Fitting a nanobody to a bacterial ABM domain

How can a protein grip a surface where charged side chains crowd around a small nonpolar patch? Charges need suitable partners, nonpolar groups need cover, and exposed backbone needs hydrogen bonds. This site on a bacterial ABM domain-containing protein poses all three problems across helices, a loop and a strand edge. Every structure and binding effect here comes from computed models of the complex, not from measurement.

The target sequence: MLTVVAKLSAKPGRGDELAAILAEQVAAVVKAEPDCLVYRLHRSKKNPDLFLFYEQYRSDAAFDAHRKGPHLAAFRERRDPLVAGPPEVEFYLSSTD

The starting nanobody: QVQLVETGGGLVQTGGSLRLSCKASGRTIKNYVMGWFRQAPGKERDFVAKISWNGGTTTYADSVKGRFTISRDNASNMVYLLMNNLKPEDTAVYYCAAIYGGFSDAEEPSDYDYWGQGTQVTVSS

Numbering is sequential along each chain rather than by an antibody scheme. Each mutant is built on and compared with the reference, the best design so far, and swaps are always in the binder.

What follows from N31D/G101L, in CDR1 and CDR3? The pair is predicted to weaken binding. N31 rests on the target's P86 and G101 grazes its P86 and P87, but the mutant cannot be placed reliably. Leucine may need more room than this spot offers, though the two swaps cannot be separated.

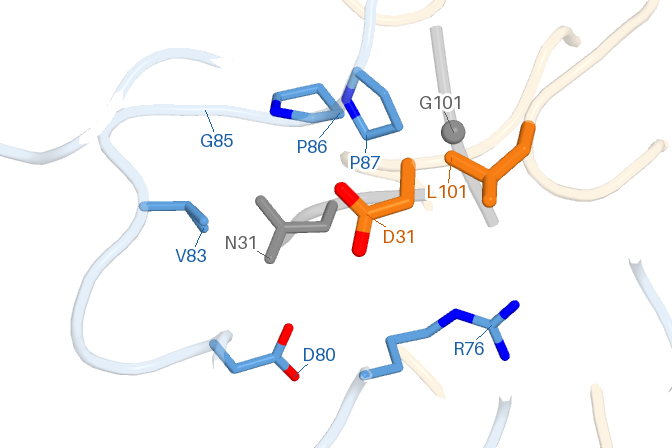
N31D/G101L near target D80, P86 and P87, with old side chains gray, new ones orange and target residues blue. These views use one predicted model apiece and draw its polar contacts as dashes; the text goes by what most predictions agree on, which may be fewer bonds.

How does Y100I/G102N, both in CDR3, fare? It is expected to hurt. Y100 lies against target R76 and P86 and hydrogen-bonds to D80, while G102 pairs its backbone with those of target P87 and V89. The mutant's position is uncertain. Isoleucine lacks the ring and hydroxyl, and asparagine may crowd the pairing.

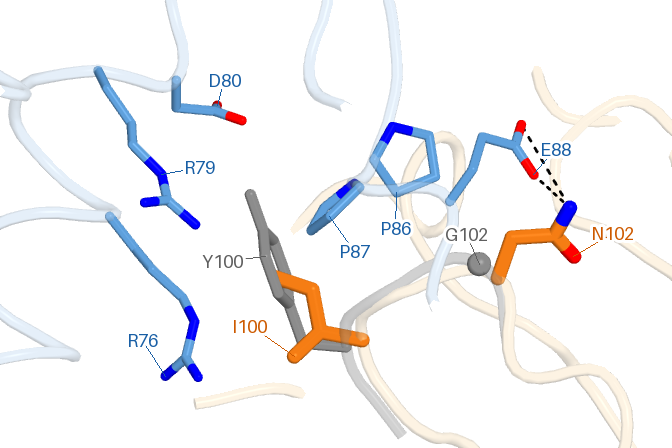
Y100I/G102N near target R76, D80, P87 and E88.

What about F103I, also in CDR3? This swap is predicted to be tolerated, with little change, and the reference stays. Phenylalanine touches target F63, V89 and F91, whereas isoleucine reaches only the last two. A smaller hydrophobic group apparently covers enough of this patch.

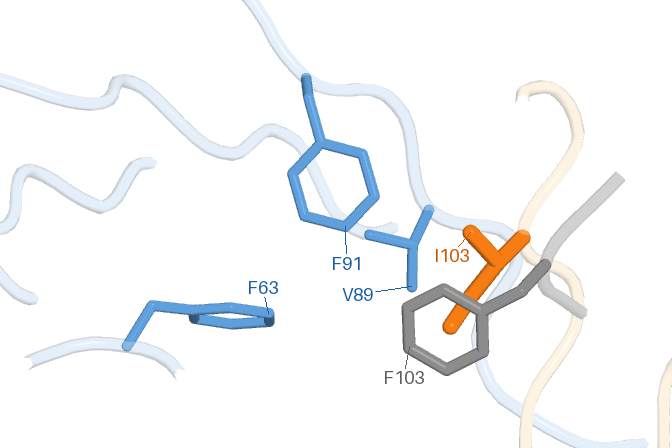
F103I beside target F63, V89 and F91.

Now take Y100F/G101H: what happens? It is predicted to be very damaging, and no dependable pose emerges. Phenylalanine lacks the hydroxyl that suits a bond to target D80, and histidine adds a ring beside the target's prolines. Either could be responsible.

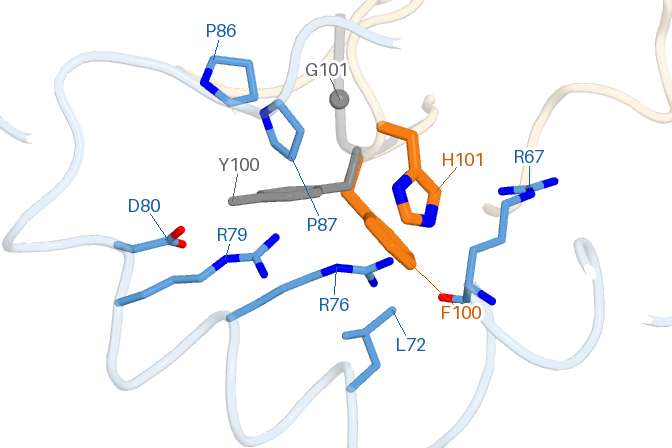
Y100F/G101H laid onto the earlier design's pose, near target R76, D80, P86 and P87.

What does R27K/N31D do in CDR1? It is predicted to strengthen binding and becomes the reference. R27 forms salt bridges with target E77 and D80, while K27 keeps only the one to E77. D31 still touches P86, though its charge sits awkwardly near D80. The binder's K30 gains a salt bridge to D80, and Y100 loses its hydrogen bond there. The rearranged charges may explain the gain, but neither swap can claim it alone.

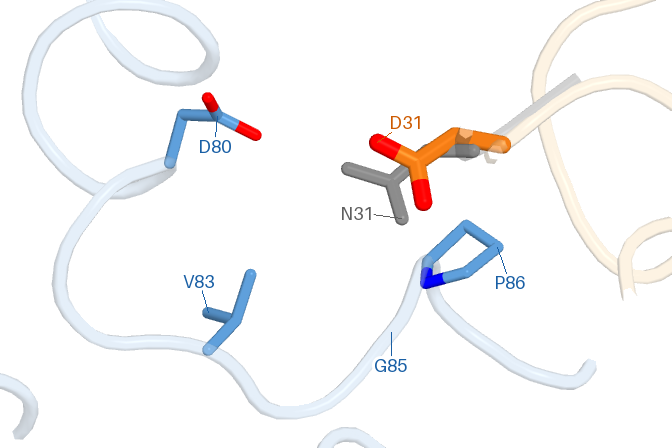
N31D beside target D80, V83, G85 and P86.

How does G101D/D105I in CDR3 compare? It is expected to hurt badly. G101 only brushes the target's prolines and D105 its F91, yet the mutant has no trustworthy placement. A carboxylate against nonpolar rings may be costly, or the loop may change shape.

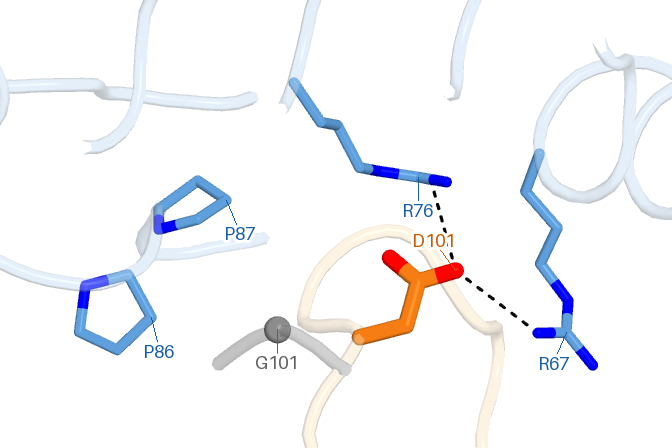
G101D near target R67, R76, P86 and P87.

What is the effect of D113G, late in CDR3? This single swap is predicted to be very harmful. D113 forms salt bridges with R67 and K68 on a target helix, and with glycine the complex can no longer be modelled with confidence. Those bridges seem to far outweigh any repulsion from the target's nearby D64.

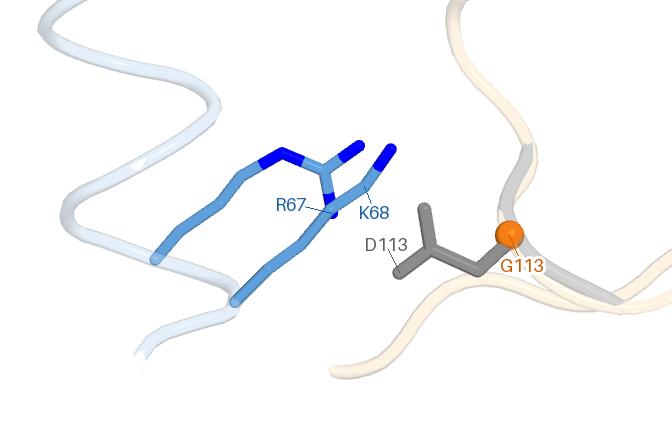
D113G laid onto the earlier design's pose, beside target R67 and K68.

And A106V, in the middle of CDR3? It is predicted to be helpful and is carried forward. Neither alanine nor valine touches the target consistently, so the contacts do not explain the gain. Valine might steady the loop.

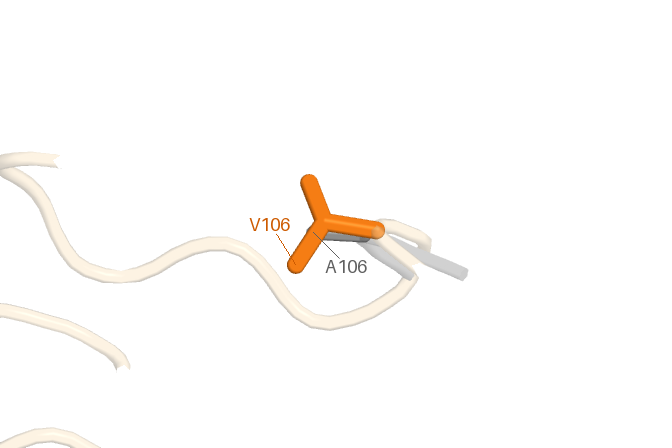
A106V, with no target residue close enough to be drawn.

What comes of D113E? It is predicted to weaken binding. Glutamate keeps the charge but only skims target R67 and K68, and both salt bridges disappear. The extra methylene probably misplaces the carboxylate, so geometry matters along with charge.

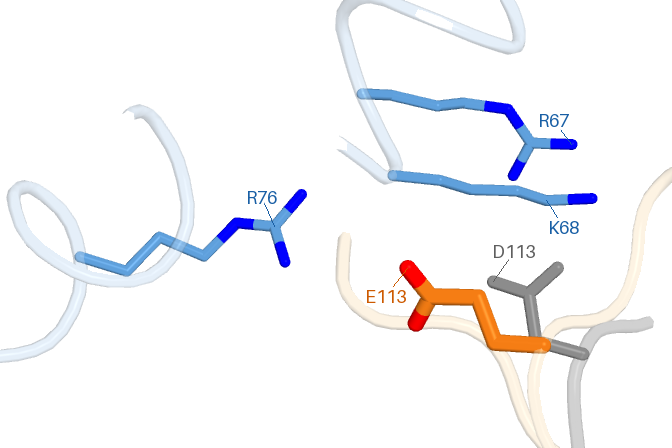
D113E near target R67, K68 and R76.

How does W53L/I99W, in CDR2 and CDR3, turn out? It is predicted to be severely damaging, leaving the pose unresolved. W53 covers target G85, P86 and E88 and hydrogen-bonds to E88, which leucine's side chain cannot do. I99 leans on target R67, where tryptophan may be too bulky. Their shares of the loss are unknown.

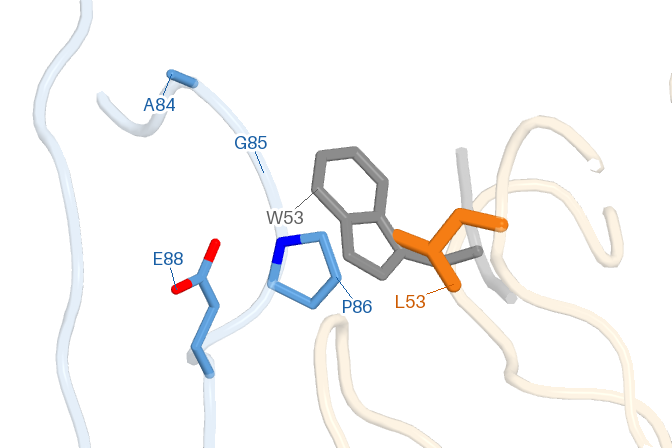
W53L beside target A84, G85, P86 and E88.

What about the neighbouring swaps G101E/G102T? They are expected to hurt greatly, and the model finds no convincing arrangement. Two glycines give way to a charged and a branched side chain where CDR3 meets the backbone of target P87 and V89. Crowding or lost flexibility could spoil that approach.

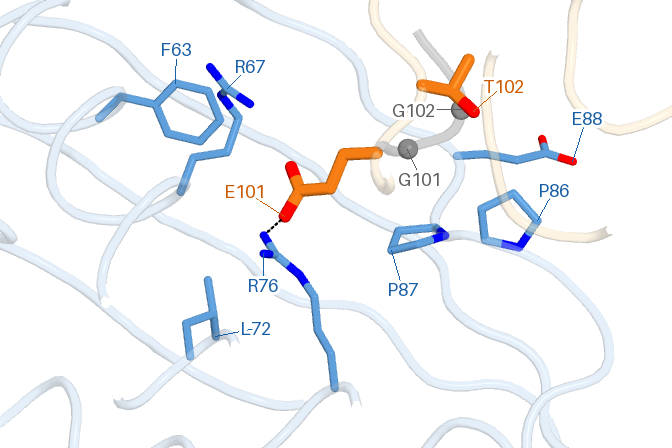
G101E/G102T near target R67, P86, P87 and E88.

Where does D31L/G101E lead? It is predicted to weaken binding sharply. L31 contacts target D80, G85 and P86, and E101 presses on P86. The binder's K27, Y100 and F103 gain contacts with E77, D80 and R67 respectively. However, K30 loses its salt bridge, W53 loses its bond to E88, and Y100 leaves P86. Glutamate may displace its neighbours, although it is not tested alone.

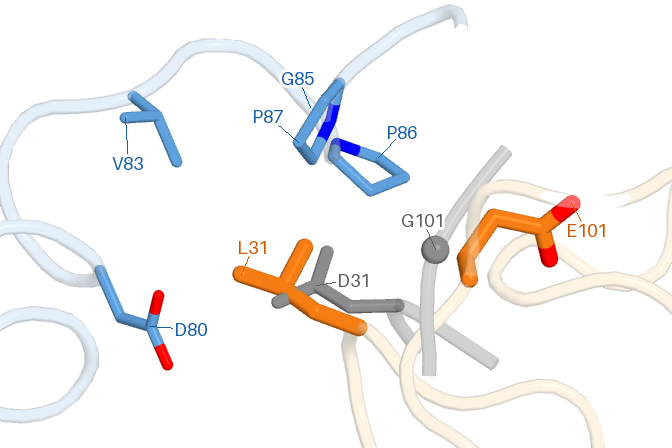
D31L/G101E beside target D80, G85, P86 and P87.

What does D31E/Y100G bring? The pair is predicted to be highly damaging, and its placement is doubtful. In this reference Y100 lies against target R76, P86 and P87 and hydrogen-bonds to R79. Glycine removes that whole side chain, a likely cost, while E31 keeps a negative charge in the part of CDR1 that faces target D80.

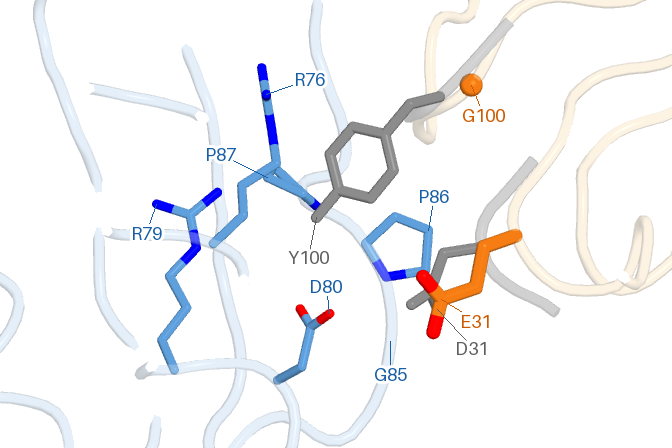
D31E/Y100G near target R76, R79, D80 and P86.

How about Y100V/F103W? It is predicted to be very harmful, with no reliable complex to inspect. Valine is probably too short to span target R76 and the prolines, and tryptophan may overfill the patch at F63, V89 and F91.

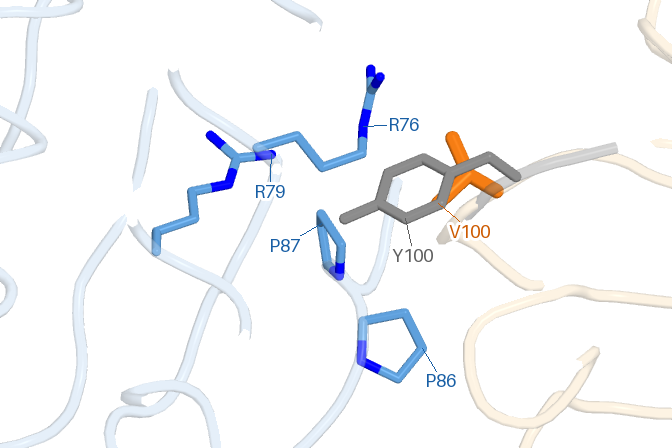
Y100V near target R76, R79, P86 and P87.

What happens with K30R/I99S? It is expected to hurt considerably, and the binding mode becomes unclear. Arginine keeps the charge that K30 offers target D80 but changes its shape. Serine gives up the hydrocarbon that I99 lays against target R67. The latter is the bigger chemical change, but neither is isolated.

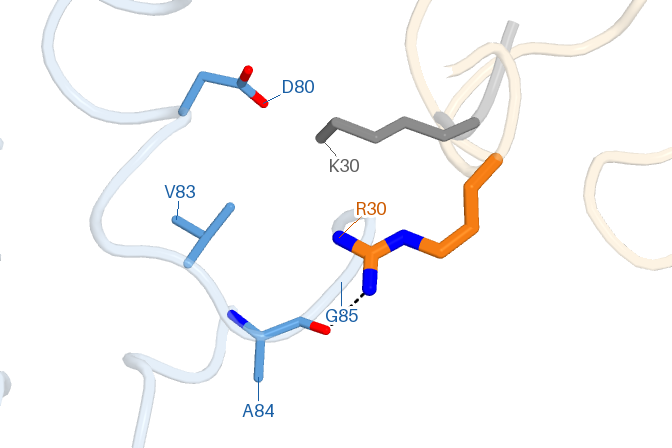
K30R near target D80, V83, A84 and G85.

What does G102S do by itself? It is predicted to weaken binding. The backbone bonds to target P87 and V89 survive, and serine adds a contact with E88. Yet W53 loses its bond to E88, I99 leaves R67, and Y100 leaves P86. Even a small side chain here seems to nudge the binder out of position.

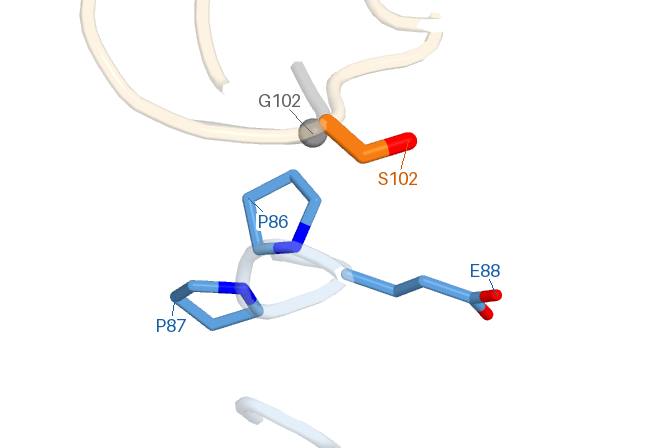
G102S beside target P86, P87 and E88.

How does D31M/S110E, in CDR1 and CDR3, perform? It is predicted to be advantageous and becomes the reference. Methionine removes a negative charge near target D80 and spreads across D80, V83, G85 and P86. Y100 regains its bond to D80, while K30 loses its bridge. Position 110 has no lasting target contact before or after. The flexible, nonpolar methionine is a plausible cause, but E110 may contribute.

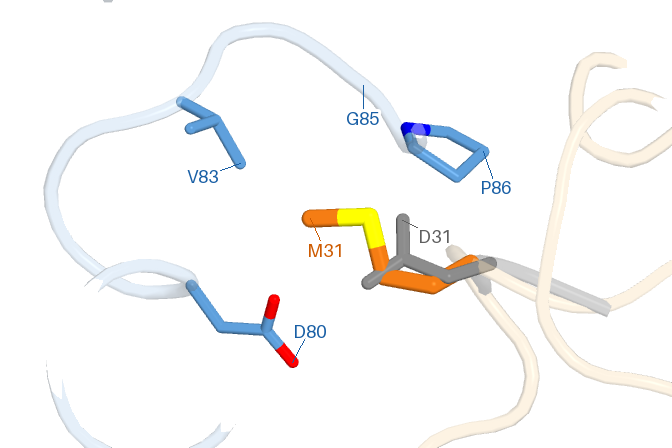
D31M beside target D80, V83, G85 and P86.

What results from G102V/F103I? It is predicted to be strongly damaging. V102 keeps the backbone bonds and touches target E88, while I103 misses F63. The same W53, I99 and Y100 contacts vanish as with G102S. Since F103I alone is predicted to be harmless in the starting design, valine is the likelier cause.

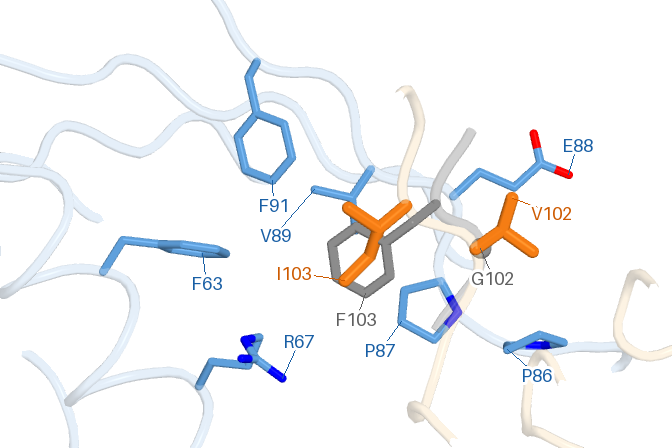
G102V/F103I beside target F63, E88, V89 and F91.

The best design overall carries R27K/N31M/A106V/S110E. It is predicted to bind far better than the start, although its modelled interface is only moderately confident.

Its sequence: QVQLVETGGGLVQTGGSLRLSCKASGKTIKMYVMGWFRQAPGKERDFVAKISWNGGTTTYADSVKGRFTISRDNASNMVYLLMNNLKPEDTAVYYCAAIYGGFSDVEEPEDYDYWGQGTQVTVSS

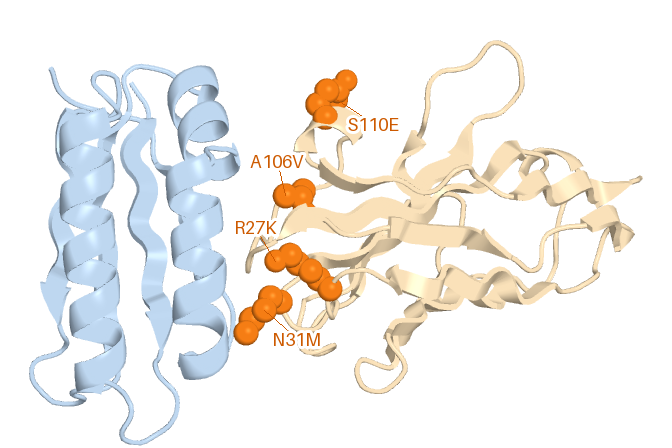
The final complex, with the target pale blue, the binder pale orange and side chains that differ from the start as orange spheres.

What, then, does this target want? The predictions favor a CDR3 that pairs its backbone with target P87 and V89 through glycine at 102, and aspartate at 113 to bridge target R67 and K68. Binder position 103 suits a hydrophobic group over target V89 and F91, either phenylalanine or isoleucine. Y100, G101, W53 and I99 are best retained, though they are only ever replaced in paired swaps: tyrosine and tryptophan offer both broad surfaces and hydrogen bonds around the target's proline loop, and isoleucine rests on R67.

In CDR1, the favored combination has lysine at 27 facing target E77 and methionine at 31 covering V83, G85 and P86. V106 helps in the models without steady contact, and the role of E110 is unresolved. The predictions argue against adding side chains at 101 or 102, trading away Y100, and removing or lengthening the acidic side chain at 113.